Fitting a minibinder to a strand edge of an oxidoreductase

An exposed β-strand offers backbone groups that a partner can pair with, but water satisfies those groups too. A binder has to earn its place with the side chains around the pairing. On this NAD(P)-dependent oxidoreductase from Lysinibacillus, the strand running from Val138 to Asp141 had mixed surroundings: greasy Met137, Pro100 and Pro121, the hydroxyls of Ser123 and Thr135, and charged Asp101, Asp104 and Lys157.

Target sequence: MNRKLGFIGLGNMGLPMSINLLKANYEVYGFDTNAKAVELFTEAGGIGLESAKDVAKQCDVVMTSLPTPQIVEMVYLSEEGIIHHAKKGALLIDFSTVNPDLNDSLHKEASTLGLRYLGAPVSGGVIGAVNATLTIMVGGDKDDYDSASEIFGIVGKKSII

Starting binder, 82 residues: EPLLTITFSSDDPRRIAGAQFYASDAEETLEYALEYFRRGRPVTITSPDGREKTFRRDSDEEYPATAQAIREYVDELLRRLQ

This is the structural model for those sequences.
């Protein structure tokens, strides 16, 4: 329970998911390009940072909830992307709606840098995010899934695969 | 409340893909999960009572019929569990 959690993307889905992690007494660092979203996140007890890179440097688990696959690729793989700035051995979890091919590509890229990656698209809409009843479609290494199971139980339905 | 589990086989046993879902989430969850099946990954559906069935396709031509069989099987299981 002592892992520092990062949450990048604090929009309609990410903000309520991050708030549920805060309610579970996790320390959560967050970033969104929309300053209003960061403001709402900090009002709920989160720690706002100034960039996705800063979240990656600070946190042991970095979660993302982003609106498009193109933004996911940029946030992960660009020169300022989180795979280049995350702590050694960090766990990366993407809740964005991306197809399995992109998730496989992100897993491969993260693995070459000694990072762990789970693709975890969600279903259930904003209401599901608020009520922590999201269905989570998880793909990745089993050991990484097992290490994240508490997080998945906080943001969605209990998930045992 | 009973949950179904859907998983997607991989040549690497360390790799997993899947979800657990209730009847209320079945349609959306299954349609997303069928993207894995469309890409050639076998699909296993497991019910809480221990029933398990694996679906495979050997060609793209088989996809529409086999995807429909998966949908029908999930519908049947959800009816039985209610």

Nothing here was measured in a lab: all structures and binding effects were computed predictions.

The binder began with its second strand paired to the target's strand through the backbones of Ile16 and Gly18, while its first helix stretched from the target's Thr135 to Pro100. Below, residues numbered up to 82 belong to the binder and higher numbers to the target. In each round, a script edited the best design so far, called the parent.

1. Arg14 to Asn and Tyr22 to Gln together rendered the binder much stickier toward the target in the prediction. Both sat in loops flanking the pairing strand. Position 14 kept its backbone hydrogen bond to the target's Lys142, so the swap may have helped by removing a positive charge near that lysine. Gln22 only grazed Lys157, where the tyrosine had rested against it. Elsewhere, Arg39 gained a salt bridge to Asp104 and Glu28 lost its hydrogen bond to Ser123. Neither edit could be credited alone, and both entered the new parent.

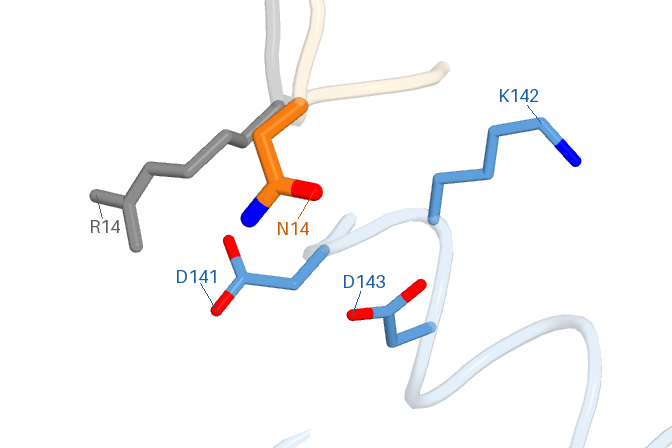
Arg14 to Asn near the target's Asp141, Lys142 and Asp143, with the old side chain in gray, the new one in orange and target residues in blue. The close-ups each come from a single predicted structure, whose polar contacts are dashed; the discussion ignores those that don't recur across predictions.

2. Gly18 to Ile with Glu35 to Gln raised a flag for a possible large loss of predicted affinity. The variant could not be placed on the target with confidence, leaving no new contacts to read. In the parent, Gly18 in the pairing strand had made a backbone hydrogen bond to Val138, and Glu35 in the helix had leaned on Pro100. A branched side chain where glycine had none could have obstructed the pairing, though either edit might have been responsible. The parent stayed.

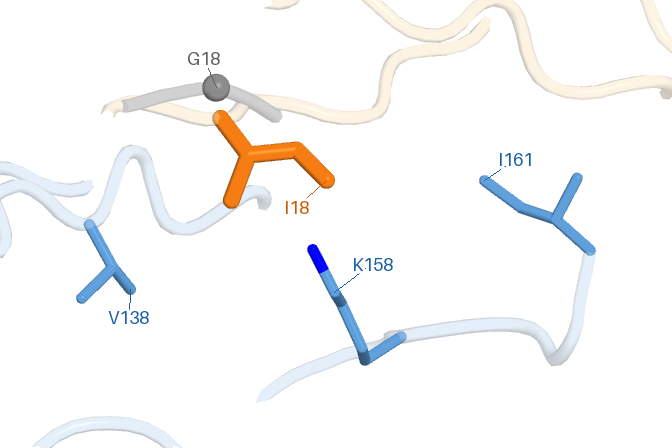
Gly18 to Ile with the target's Val138, Lys158 and Ile161.

3. With Gly18 to Ile and Asp25 to Val, the binder likely ranked far below the parent in predicted binding. Again no reliable bound arrangement emerged. Asp25, early in the helix, had hydrogen-bonded to the target's Thr135 and formed a salt bridge with Lys157. A valine side chain could do neither, so this variant had a second possible liability besides the isoleucine. Both edits were dropped.

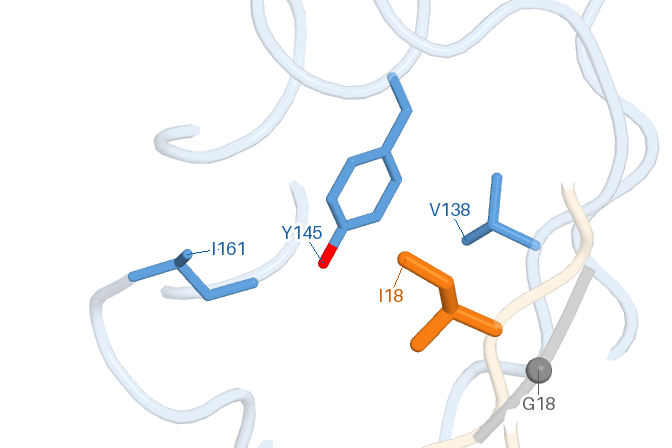
Gly18 to Ile with the target's Val138, Tyr145 and Ile161.

4. Carrying Gly18 to Ile and Thr29 to Val, the binder was predicted to interact far more weakly than the parent. Thr29 had sat on the helix against the target's Met137, but the modelled complex was too uncertain to say what valine did there. Ile18 was now the common thread through three large losses. It was never tested alone, but the simplest inference was that the strands had no room for it near Val138. The parent was unchanged.

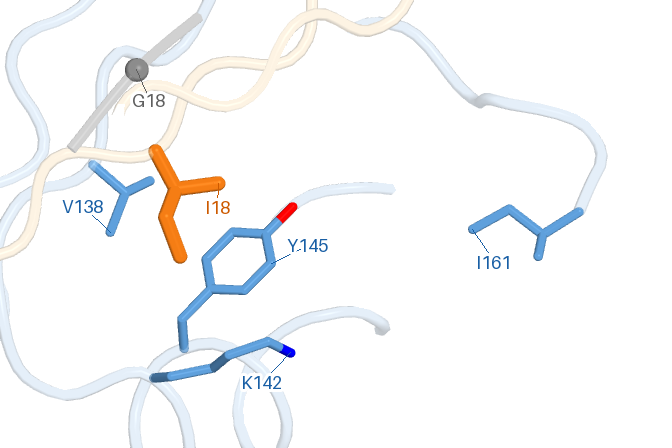
Gly18 to Ile with the target's Val138, Lys142, Tyr145 and Ile161.

5. The variant with Arg15 to Val and Gln22 to Met seemingly had lower computed affinity than the parent. Arg15 had reached from the pairing strand to form salt bridges with the target's Asp104 and Asp141, hydrogen-bond to His107 and lie against Gly140. Short, uncharged valine only brushed Gly140 and Asp141. Met22 restored packing against Lys157, but any benefit was apparently outweighed by losing the arginine's network. Neither edit was kept.

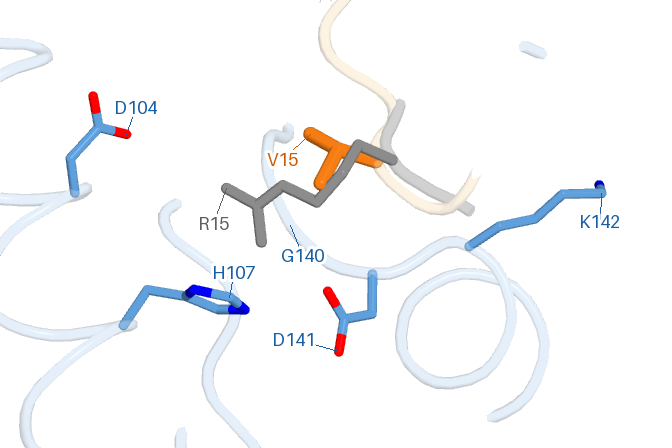
Arg15 to Val with the target's Asp104, His107, Gly140, Asp141 and Lys142.

6. Asn14 to His and Glu28 to Ser were examined next, and they diminished predicted binding. His14 preserved the loop's backbone bond to the target's Lys142. On the helix, Ser28 hydrogen-bonded to Ser123, which the glutamate had simply rested against. Phe8 picked up contact with Met137, while Thr29 lost it and Arg39 lost its salt bridge to Asp104. The cost may have come from those indirect changes, since the edited positions showed no obvious defect. The parent stood.

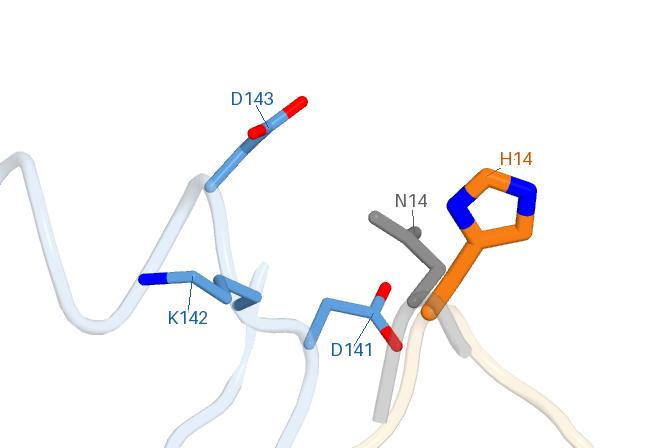
Asn14 to His with the target's Asp141, Lys142 and Asp143.

7. Phe21 to Met with Arg39 to Ala rendered the modelled binder much less sticky, with no dependable placement on the target. Phe21, in the pairing strand, had only skimmed Thr135 and Lys157. Arg39, far along the helix, had covered Pro100 and formed salt bridges with Asp101 and Asp104. Alanine lacked both the reach and the charge for that acidic patch, making it the likelier cause, although Phe21 might have supported the binder's own fold. The pair was discarded.

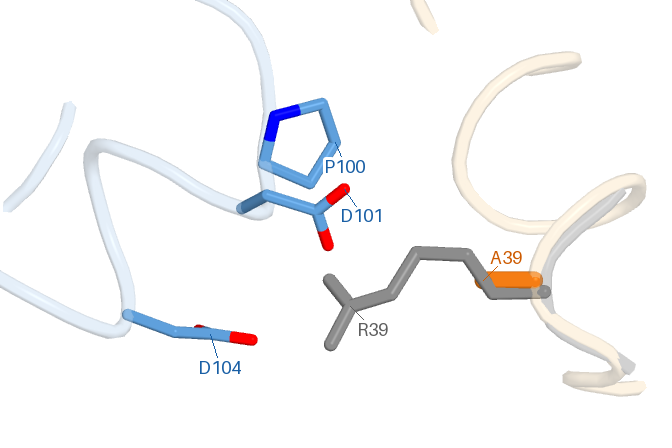
Arg39 to Ala with the target's Pro100, Asp101 and Asp104, the variant laid onto the earlier design's pose.

8. Leu3 to Tyr with Ala19 to Pro drew a flag for a possible steep drop in predicted affinity. Where this variant sat remained unresolved. Leu3, in a loop near the binder's N-terminus, had lain against the target's Lys157, and Ala19 against Met137. Proline lacks a backbone NH and restricts the chain's angles, so it plausibly distorted the pairing strand right beside Gly18. The tyrosine's share was unknown, and neither edit went forward.

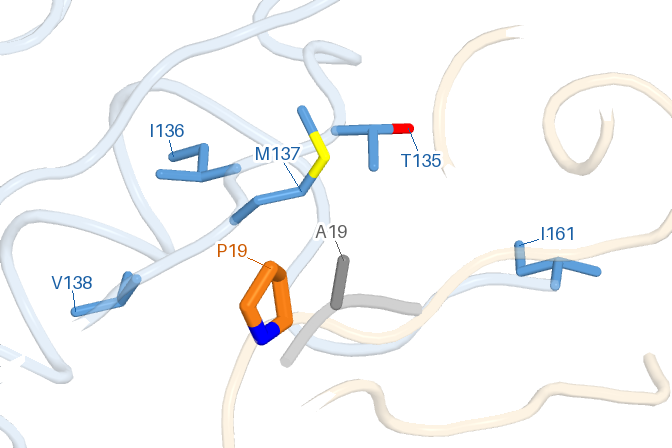
Ala19 to Pro with the target's Thr135, Ile136, Met137, Val138 and Ile161.

9. With Ala17 to His and Glu35 to Gln, the binder likely ranked above the parent in predicted binding. Ala17, in the pairing strand, had hardly reached the target's Val138 and Gly139. Histidine settled against Gly139, whose lack of a side chain presumably left room for the ring. Gln35 kept the contact with Pro100 while shedding a negative charge near an acidic patch. Either could have helped. The gain came even though Arg15 lost its salt bridge to Asp104, and Tyr32 lost its contact with Pro100 and its hydrogen bond to the Val98 backbone. This variant became the parent.

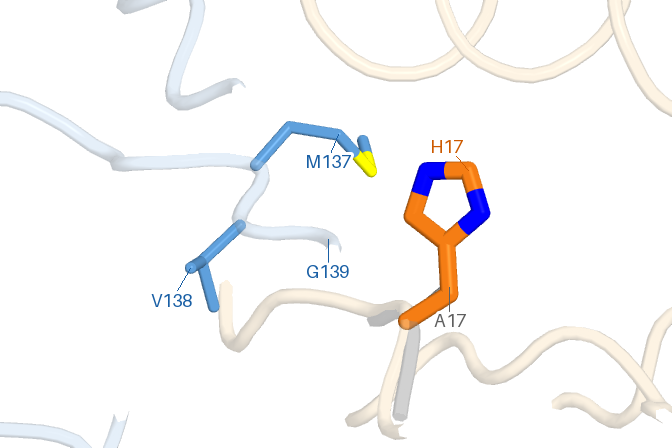
Ala17 to His with the target's Met137, Val138 and Gly139.

10. Carrying Thr29 to Asn alone, the binder was expected to hold the target far more weakly than the parent, and its position could not be established. In this parent, Thr29 on the helix had hydrogen-bonded to the target's Ser123, and earlier it had touched Met137. Asparagine can also make hydrogen bonds, so that ability was evidently insufficient. Its more polar, differently shaped side chain may have fitted poorly beside the methionine. The edit was dropped.

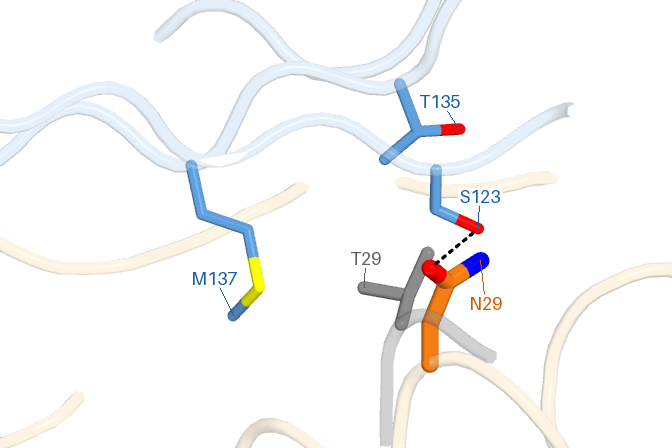
Thr29 to Asn with the target's Ser123, Thr135 and Met137.

11. The variant with Asp25 to Glu and Gln35 to Lys seemingly had much lower computed affinity than the parent. Both edits were on the helix. Glu25 retained the hydrogen bond to the target's Thr135 and the salt bridge to Lys157, whereas Lys35 kept only a glancing contact with Pro100. Thr29 lost its bond to Ser123, and Phe8 gained contact with Met137. These modest shifts did not readily explain so large a drop. The parent remained.

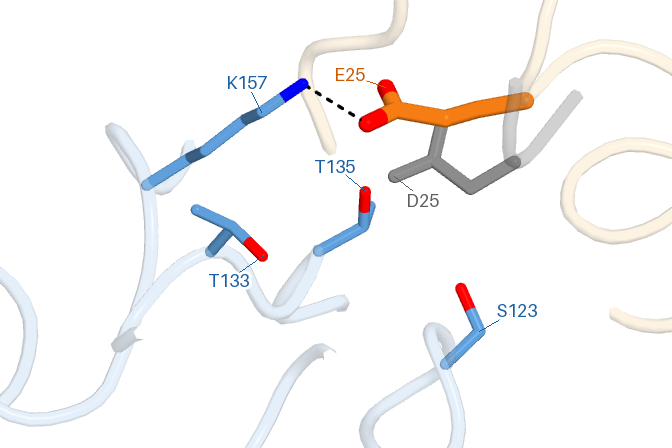
Asp25 to Glu with the target's Ser123, Thr133, Thr135 and Lys157.

12. Arg15 to Thr and Tyr32 to Phe were examined together, and they sharply diminished predicted binding. Thr15 still touched the target's Gly140 but lost His107 and the salt bridge to Asp141, echoing the valine of round 5. Phe32, in mid-helix, stayed against Pro121 and Met137 but traded Thr97 for Val122 and Ser123. Gln35 and Arg39 came away from Pro100, and Thr29 lost its bond to Ser123. New contacts from Phe8 to Met137 and Tyr36 to Pro121 did not compensate. The helix appeared to have shifted, but the blame could not be divided, and neither edit was kept.

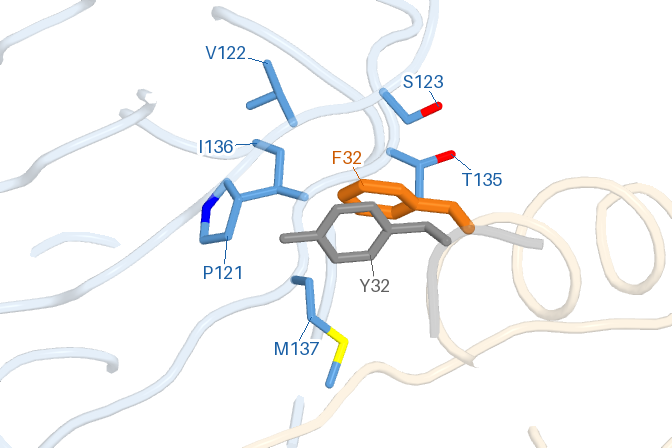
Tyr32 to Phe with the target's Pro121, Val122, Ser123, Thr135, Ile136 and Met137, the old binder laid onto the new pose.

13. Asp25 to Thr with Ala33 to Met rendered the binder far less sticky in the model. Thr25 kept the hydrogen bond to the target's Thr135 but had no charge to offer Lys157. Met33 touched Met137 as the alanine had, so its extra bulk reached no new partner and may have crowded the helix. Glu28 moved its hydrogen bond from the Gly124 backbone to Ser123, while Thr29 lost its own to Ser123. Lost charge or added bulk could each have mattered. The parent stayed.

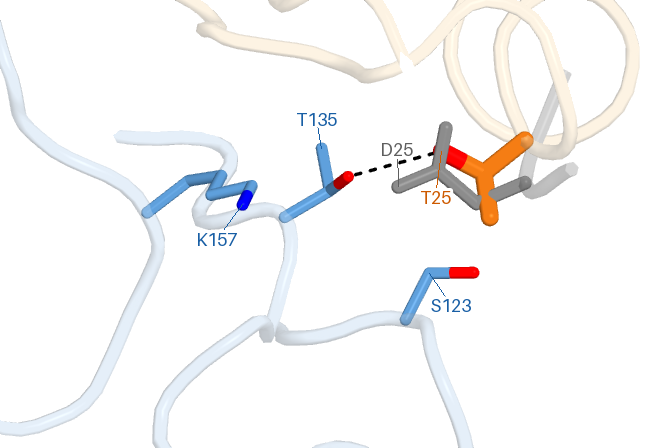
Asp25 to Thr with the target's Ser123, Thr135 and Lys157.

14. Tyr32 to Arg with Arg39 to Ile raised a flag for a possible major loss of predicted affinity. Arg32 hydrogen-bonded to the target's Thr97 and the Val122 backbone and still touched Pro121, but it gave up the ring's contact with Met137. Ile39 made no lasting contact, forfeiting Pro100, Asp101 and Asp104, and Thr29 lost its bond to Ser123. New hydrogen bonds apparently could not repay the lost packing and salt bridges. Both edits were set aside.

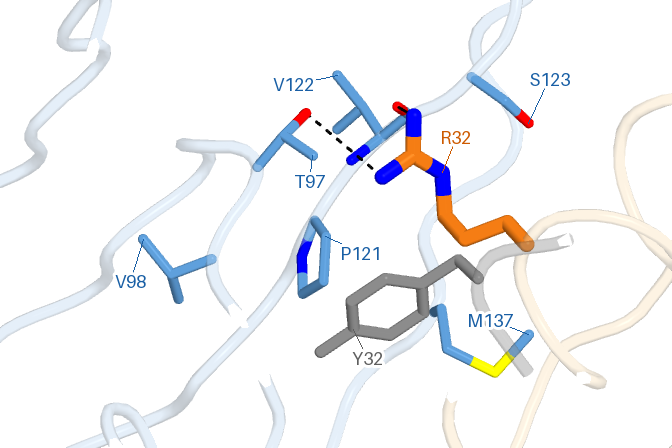
Tyr32 to Arg with the target's Thr97, Val98, Pro121, Val122, Ser123 and Met137.

15. With Gln35 to Lys alone, the binder likely ranked far below the parent in predicted binding. As in round 11, lysine scarcely met the target's Pro100. This time Arg39, one helical turn away, also lost Pro100 and its salt bridges to Asp101 and Asp104, although Phe8 and Tyr36 gained contact with Met137. Repulsion between Lys35 and Arg39 may have contributed, but the feature shared by both lysine variants was poorer contact between position 35 and the proline. This edit could thus have accounted for round 11 without any harm from Glu25. The parent kept Gln35.

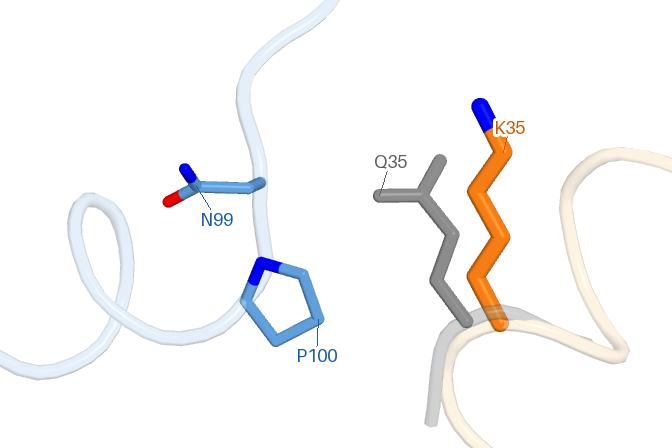
Gln35 to Lys with the target's Asn99 and Pro100.

16. Carrying Thr29 to Val alone, the binder was predicted to interact more strongly than the parent. Replacing the hydroxyl with a methyl ended the hydrogen bond to the target's Ser123, and the valine nestled against Met137. Asp25 and Glu28 took over hydrogen bonding to Ser123, with Glu28 releasing the Gly124 backbone. Together with the asparagine result, this suggested that position 29 suited a compact, branched, less polar side chain. It also strengthened the case against Ile18 in round 4, although that parent differed. The edit was kept.

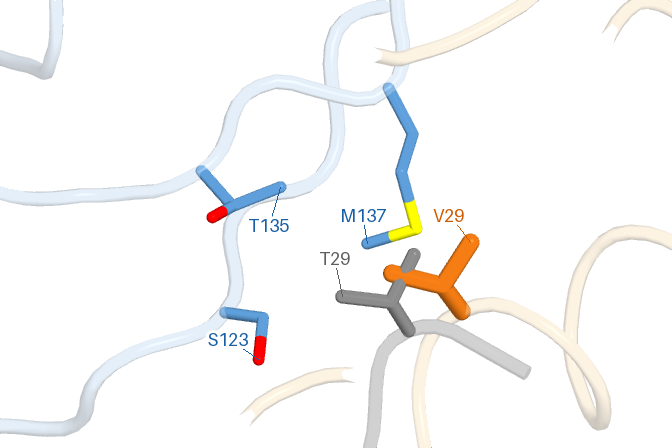
Thr29 to Val with the target's Ser123, Thr135 and Met137.

The round 16 variant was the best overall, with a confidently modelled interface and far better predicted binding than the start. It carried Arg14 to Asn, Ala17 to His, Tyr22 to Gln, Thr29 to Val and Glu35 to Gln.

Final binder: EPLLTITFSSDDPNRIHGAQFQASDAEEVLEYALQYFRRGRPVTITSPDGREKTFRRDSDEEYPATAQAIREYVDELLRRLQ

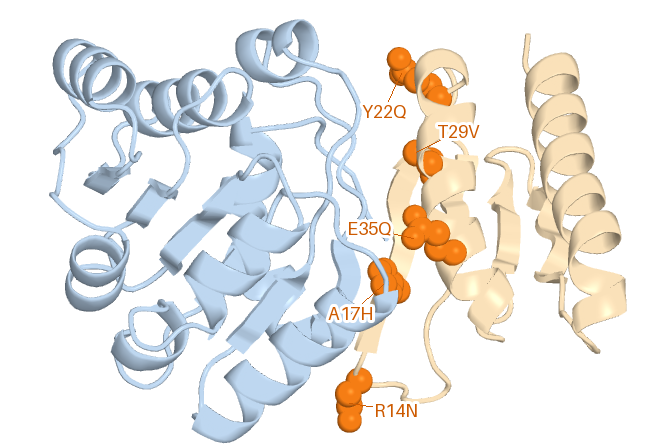
The whole final complex, with the target in pale blue, the binder in pale orange and the side chains that differ from the start as orange spheres.

The predictions favored an undisturbed strand pairing, with the backbones of binder residues 14, 16 and 18 bonded to the target's Lys142, Gly140 and Val138. Along it, they favored long, positive Arg15 for Asp141 and His107, a histidine at 17 over Gly139, and small residues at 18 and 19. Neutral Asn14 and Gln22 flanked the strand, with Gln22 finally hydrogen-bonding to Lys157.

On the helix, they favored polar Asp25 and Glu28 for the target's Thr135 and Ser123, nonpolar Val29 against Met137, and the Tyr32 ring across Thr97, Pro121 and Met137. Gln35 and Tyr36 covered Pro100, and Arg39 supplied the charge for Asp101 and Asp104.

The clearest things to avoid, each tested alone, were Asn29 and Lys35. Paired edits also argued against bulk at 18, proline at 19, uncharged residues at 25, and replacing Arg15, Tyr32 or Arg39.